User: The target is a VOC family protein from Gammaproteobacteria.

Target sequence: MKISTYLFFEDQSRAALTFYQQVLGGELEAMMTFADVPESEGLDVPPAYRDRIMHGCLRLENHLLMASDSMPGQPYEGIRGCSITLSPDSMADGERLFAALAEGGRVEMPLAQTFWALRFGSLVDRFGVSWMINCETP

Starting binder: GVSKKTKKKYKKLKKKYKKLPLSDKIDLTRQIMAAISEKYPDKLTNYEEDDKALKLVNNVMERFLKALEQ

A model of the two together, with the target as the first chain:
């Protein structure tokens, strides 16, 4: 069994997935705009929205991180009620990941030792995605 | 190649798809692309040329359209 994540942005999917590739690694397998959708699908979108991402996909080692942008008639309310937790293999990677993801965003709980983790912290990144770092290995 | 049966089903489902409101077209297209990324990631732009990928697309379209009839 595998879990995949599909994120919805207003218009930031390309920037977000590119940023996540830089921080997390992996391969961008798709970055299709609404204009790139095959003609056979018959999508007729307003010109202002043709550069928005219809489907983006970042393949990580054991996970797919997908995203798309909003269109007219689909109100965007942000990303709410969820958080993505990273469990790095070392404190050094945890510190690097936390600092990189937090740049341009905001820290909710500073990365620090807690009762049960060598490093734990939470943040919202510059694209509005909530992350937690939980490191239990030196 | 794609079988005549698969192509015929796709064409029928495509006619229904084209009549959907824009928001439903977008939602269905997202589900199609997510399914292709999961099963046949090399077929995102050419699934109409692959029998298994197009059968997957037909299945997704059929389920979505039936759910709208509720």
């Amino acid at each position: 069994m595998k879990i995949s994540t599909y994120l919805f942005f207003e218009d930031q999917s390309r920037a977000a997935l590119t940023f996540y590739q830089q921080v997390l690694g992996g391969e961008l397998e798709a970055m299709m705009t609404f204009a790139d959708v095959p003609e056979s699908e018959g999508l007729d979108v307003p010109p202002a929205y043709r550069d928005r991402i219809m489907h983006g996909c970042l393949r990580l080692e054991n996970h797919l991180l997908m995203a798309s942008d909003s269109m007219p008639g689909q109100p965007y309310e942000g990303i709410r009620g969820c958080s993505i937790t990273l469990s790095p293999d070392s404190m050094a990677d945890g510190e690097r990941l936390f600092a990189a993801l937090a740049e341009g965003g905001r820290v909710e709980m500073p990365l620090a030792q807690t009762f049960w983790a060598l490093r734990f912290g939470s943040l919202v990144d510059r694209f509005g995605v909530s992350w937690m770092i939980n490191c239990e290995t030196p | 190649g794609v079988s005549k049966k698969t192509k015929k089903k796709y064409k029928k489902l495509k006619k229904k798809y084209k009549k959907l409101p824009l928001s439903d077209k977008i939602d269905l297209t997202r589900q199609i692309m997510a399914a292709i990324s999961e099963k046949y990631p090399d077929k995102l732009t050419n699934y109409e040329e692959d029998d298994k990928a197009l059968k997957l697309v037909n299945n997704v379209m059929e389920r979505f359209l039936k759910a709208l009839e509720q």

Every structure and outcome here is a computed prediction about the interface, not a measurement.

The first mutant is L22→Q, in the binder's second helix, where leucine only grazes target L43 through P46. How does it fare?

Advisor: The calculation favors it, making it the running best. Q22 lies against target D44 and hydrogen-bonds to its backbone, so an amide probably suits this loop better than a loosely placed leucine.

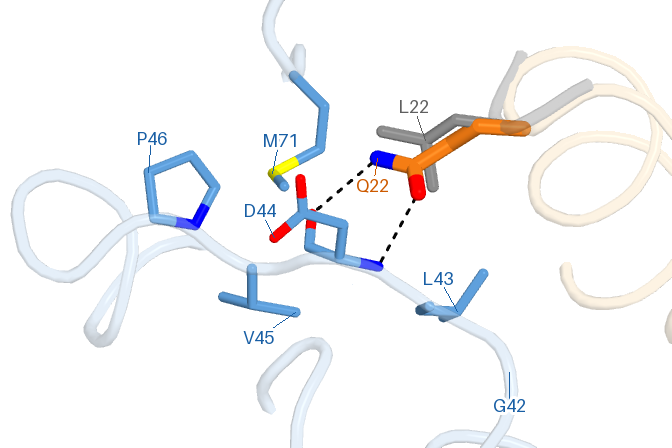
L22→Q beside target L43 and D44, with the old side chain gray, the new one orange and the target blue. Only one of the repeated predictions is pictured each time, with dashes for its possible hydrogen bonds; the discussion ignores those that don't recur across predictions.

User: What about Y17→V + I26→Y + A53→V? In helix one, Y17 touches target E39; in helix two, I26 contacts target F34, M54, M71 and Q74. A53, in helix three, has no steady partner.

Advisor: This mutant is disfavored. Neither valine holds a contact, while Y26 reaches target L43, M71, P72 and the D44 backbone. Leaving F34 and M54 may cost it hydrophobic packing.

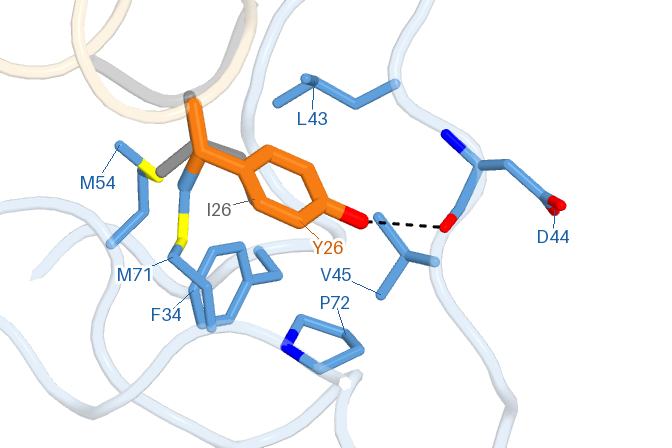
I26→Y among target F34, L43, D44, M54 and M71.

User: And Y17→V + I26→Y + R30→V? R30, in helix two, lies against target F8 and hydrogen-bonds to S68, Q74 and the D69 backbone.

Advisor: Favored by the calculation, all three edits join Q22 in the running best. V17 has no steady contact, but V30 meets target Y6 and F8, and Y26 covers F34, L43, M54 and M71 while bonding to the D69 backbone. The smaller valine plausibly makes room for tyrosine.

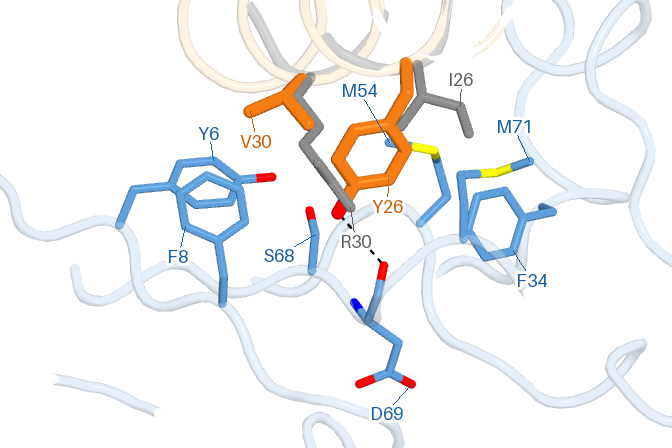
I26→Y and R30→V with target Y6, F8, F34, M54 and D69.

User: Next is E38→L + Y47→W + E48→V. E38, in helix two, hydrogen-bonds to target S4 and touches L64. The loop residues Y47 and E48 touch target P38, and Y47 also bonds to E39.

Advisor: The calculation strongly disfavors it. L38 and W47 keep their packing but lose their hydrogen bonds, a possible cause, and V48 loses contact.

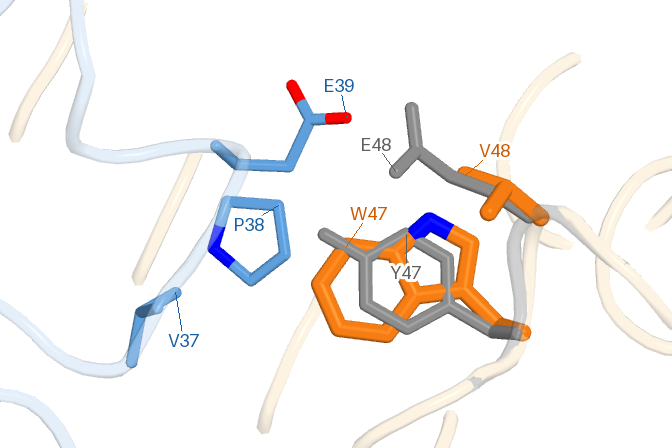
Y47→W and E48→V near target P38 and E39.

User: How about E38→L + P41→R + E48→D? The binder's loop residue P41 only brushes target E29 and R59.

Advisor: It is heavily disfavored. R41 forms salt bridges with target E27 and E29 but sits near the like-charged R59, and D48 loses contact. The S4 bond is again missing, which casts suspicion on L38 without isolating it.

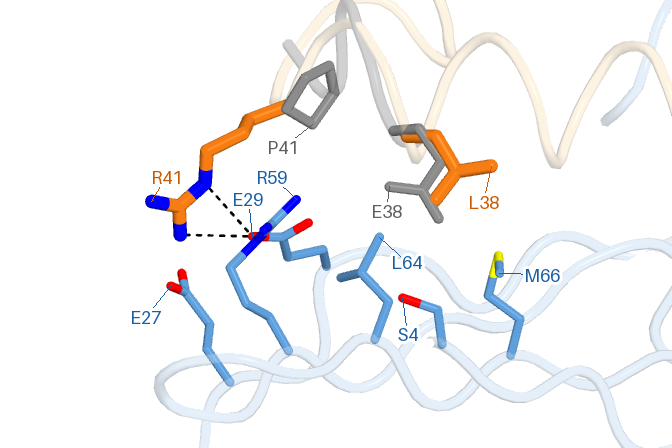
E38→L and P41→R with target S4, E27, E29, R59 and L64.

User: Take Y26→I + S37→E + Y47→P. S37, in helix two, hydrogen-bonds to target H55 and, through its backbone, to R59.

Advisor: This is strongly disfavored, and no reliable pose emerges, so new contacts are unknown. Three hydrogen-bonding side chains change together, and any could matter.

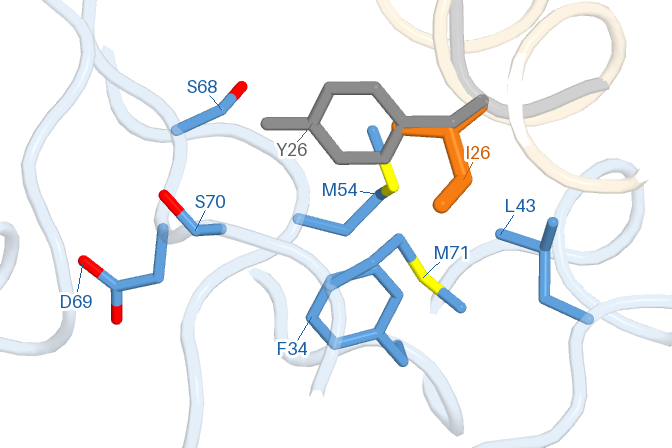
Y26→I laid onto the earlier design's pose, near target F34, M54, D69 and M71.

User: What of Y10→F + K25→Y + A34→H? Y10, in helix one, bonds to target E39. In helix two, K25 touches target L43, and A34 meets Y6 and M66.

Advisor: The calculation disfavors it by a wide margin. Y25 bonds to target E39, but F10 cannot, and binder Q22 and T29 each lose a backbone partner. H34 retains alanine's neighbors and may crowd them.

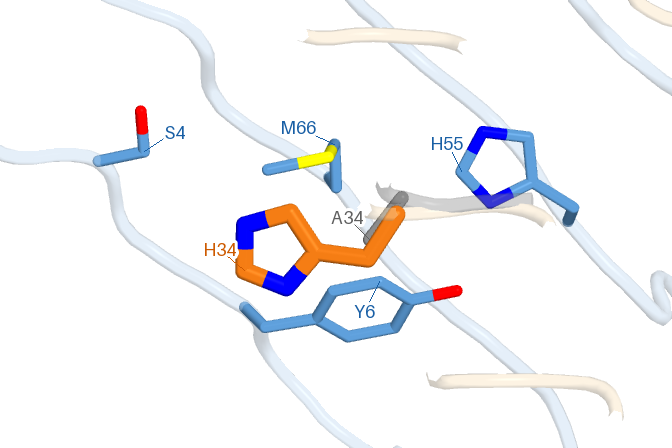
A34→H beside target Y6 and M66.

User: And Y26→T + I32→L + E38→D? I32, in helix two, rests on target E39.

Advisor: Strongly disfavored. All three new residues make only glancing contact. T26 and D38 are probably too short to fill the hydrophobic patch and reach target S4, respectively.

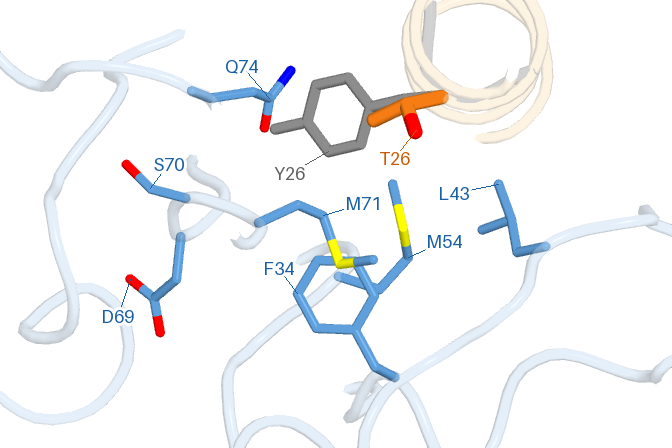
Y26→T with target F34, L43, M54 and M71.

User: What does Y47→D do alone, replacing the ring against target P38 and E39?

Advisor: That one edit is heavily disfavored. D47 has no steady contact. It gives up packing and a hydrogen bond, and target E39 may repel its negative charge.

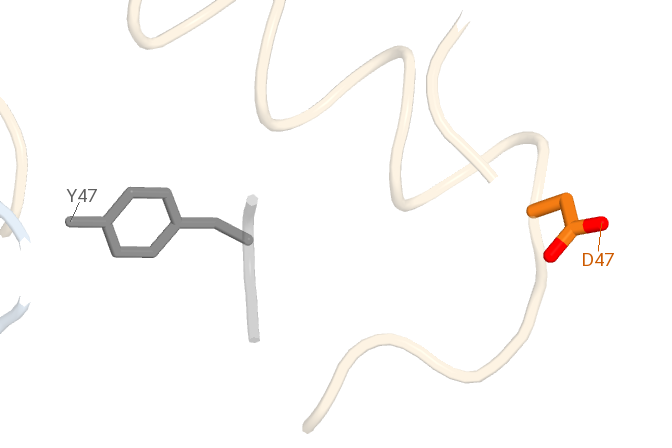
Y47→D with the old binder laid onto the new pose, and no target residue near enough to draw.

User: Consider Q22→M + A34→L + E48→Y. Q22 currently bonds to the backbone of target G42 and D44.

Advisor: The calculation comes out strongly against it. M22 touches target L43 and M71 but cannot replace those bonds, a likely cost. L34 still meets Y6 and M66, and Y48 meets P38.

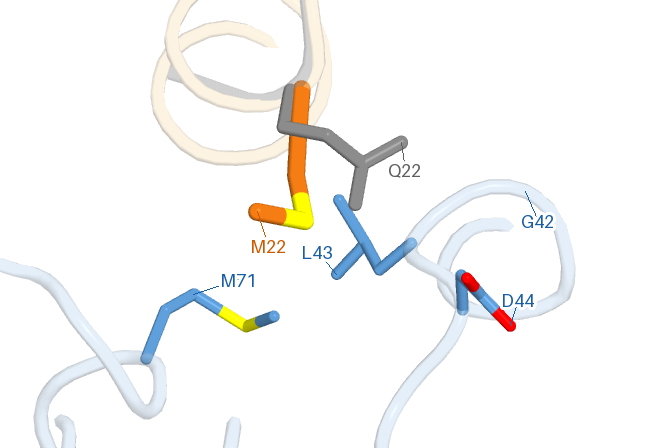
Q22→M near target G42, L43, D44 and M71.

User: Next, K25→N + T29→V + Y47→I. T29, in helix two, touches target M54 and E39, bonding to the latter's backbone.

Advisor: It is disfavored by a large margin. N25 keeps target L43 and V29 meets E39, S40 and M54, but I47 scarcely reaches E39. Binder positions 10, 29 and 47 all stop bonding to E39, which may loosen that region.

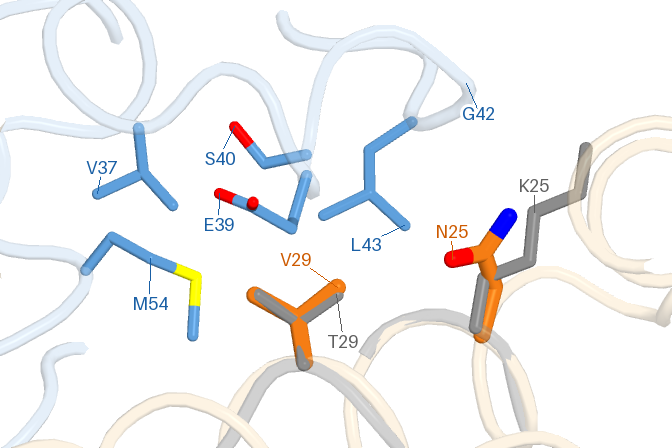
T29→V and K25→N with target E39, S40, L43 and M54.

User: What if V30→R alone restores the arginine against target Y6 and F8?

Advisor: The calculation disfavors the reversal. R30 touches Y6, F8 and M71, while binder Y26 switches its bond from target D69 to D44. This supports the idea that arginine displaces the tyrosine.

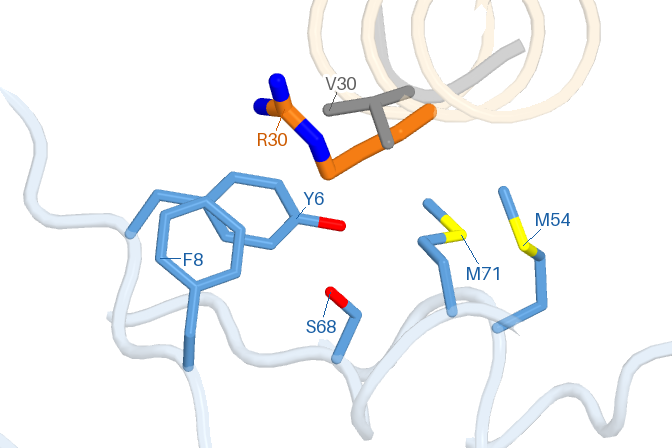
V30→R among target Y6, F8 and M71.

User: How does K25→S + L44→F + Y47→F fare? The binder's loop residue L44 skims target E29, A30, M32 and H55.

Advisor: It is strongly disfavored. F44 settles against A30, M32 and H55, but S25 hardly reaches the target and F47 has no steady contact. Tyrosine's hydroxyl may be what holds that ring in place.

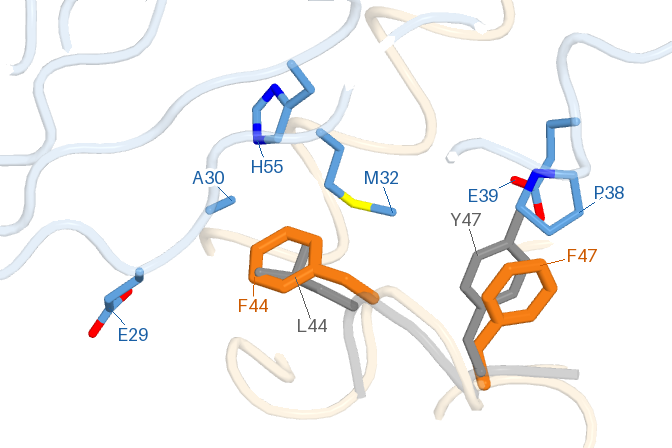
L44→F and Y47→F with target A30, M32, P38, E39 and H55.

User: And Q22→L + Y26→V + V30→R, at the target's D44, D69 and F8 contacts?

Advisor: The calculation heavily disfavors this combination. R30 bonds to target S68 and D69, and V26 touches F34, M54 and M71, but L22 meets only M71. Losing the G42 and D44 bonds plausibly contributes.

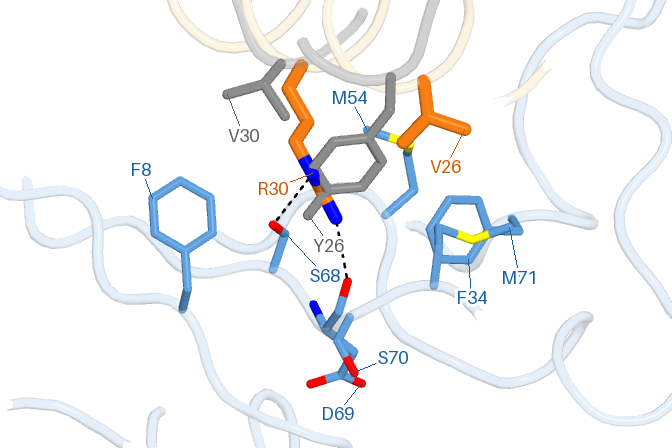
Y26→V and V30→R near target F8, F34, M54, S68 and D69.

User: What about Y26→L + I32→N + S37→N, where the old residues meet target M54, E39 and H55?

Advisor: Strongly disfavored, this mutant shifts its pose, and none of the new residues holds a contact. Several anchors seem to fail together, so no single edit can be blamed.

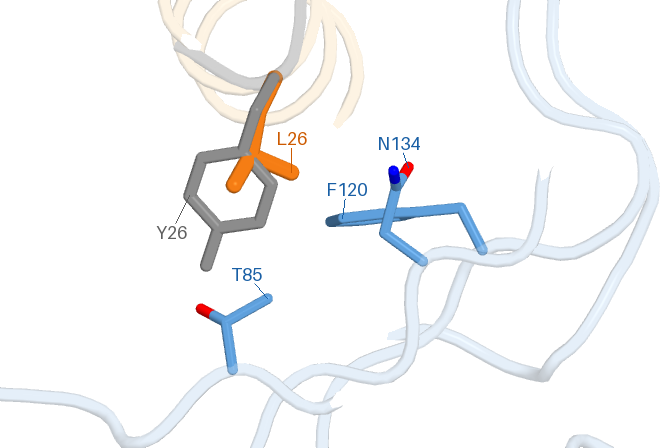
Y26→L with the old binder laid onto the new pose, near target T85, F120 and N134.

User: Now M33→Q. This helix-two methionine lies against target M32, V37 and H55.

Advisor: The calculation disfavors it sharply. Q33 keeps V37 and H55 but loses M32, and binder bonds to target G42 and E39 disappear. The sizes are similar, so polarity is the likely problem.

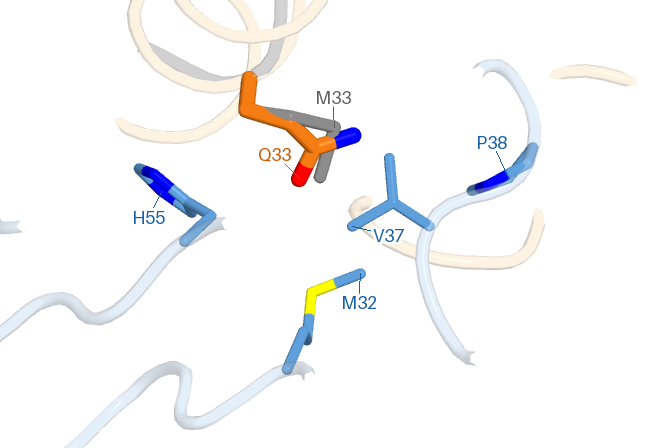
M33→Q beside target M32, V37 and H55.

User: And Q22→N + Y26→I + T29→F, replacing backbone bonds to target G42, D44, D69 and E39?

Advisor: This is heavily disfavored. N22 keeps the D44 bond alone, I26 touches only L43 and M71, and F29 meets V37, E41 and M54. Binder V30 also leaves target F8, suggesting disturbed central packing.

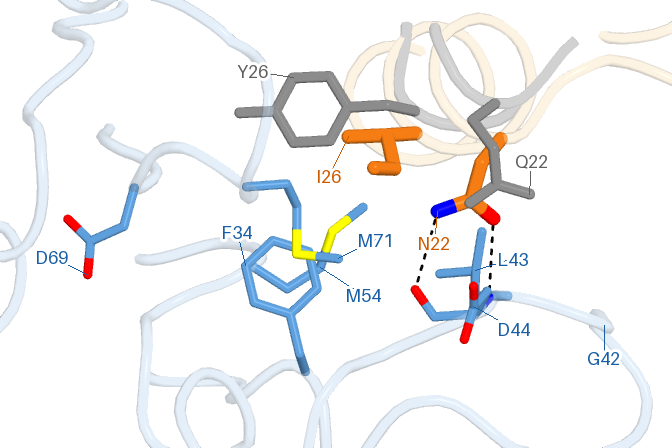
Y26→I and Q22→N with target G42, L43, D44 and M71.

User: What does T29→I do by itself, next to target E39 and M54?

Advisor: The calculation is essentially indifferent, so the running best stands. I29 touches E39, L43 and M54, and nonpolar packing perhaps offsets the lost hydrogen bond.

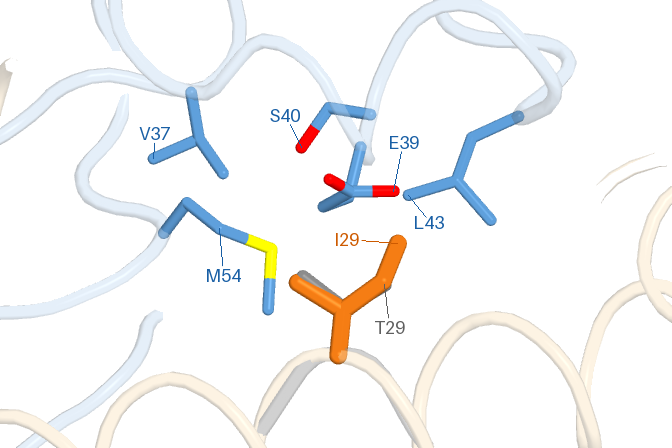
T29→I near target E39, L43 and M54.

User: And T29→I + K39→E + K52→E? The lysines, in helices two and three, have no steady target contact.

Advisor: This mutant is favored and becomes the running best. I29 rests on target M54, and neither glutamate holds a contact. Since T29→I alone is neutral, the charge swaps seem to matter, though the contacts do not show why.

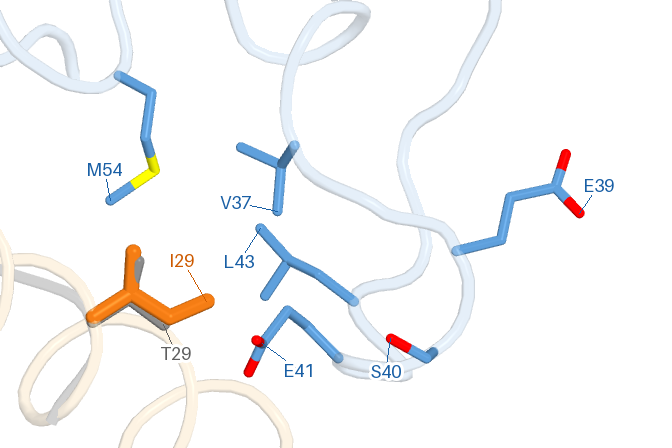
T29→I with target V37, E39 and M54.

User: Which design comes out on top, and what does this target want?

Advisor: That last mutant, which the calculation strongly favors over the start, with a confidently predicted interface. It carries Y17→V + L22→Q + I26→Y + T29→I + R30→V + K39→E + K52→E.

Final binder: GVSKKTKKKYKKLKKKVKKLPQSDKYDLIVQIMAAISEEYPDKLTNYEEDDEALKLVNNVMERFLKALEQ

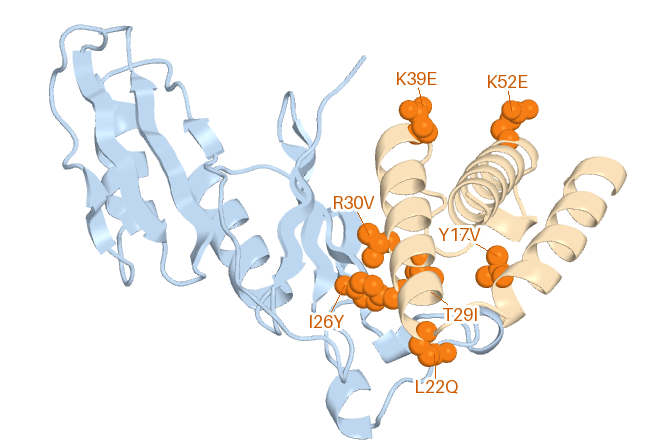
The final complex, target pale blue and binder pale orange, with side chains that differ from the start as orange spheres.

The predictions favor a second helix with a hydrophobic center: Y26 against target F34, M54 and M71, compact V30 against Y6 and F8, and M33 against M32 and H55. Position 29 accepts threonine or isoleucine. Hydrogen bonds supplement this, from binder Q22 to the target's G42 and D44 backbone and from Y26 to the D69 backbone. The favored designs also keep small A34, S37 bonding to target H55 and E38 bonding to S4, though these are only changed alongside other edits.

The clearest things to avoid are arginine at 30 alongside Y26, glutamine at 33 and aspartate at 47. Every mutant replacing Y26 or Y47 is disfavored, even though Y47 is not among the final design's main contacts.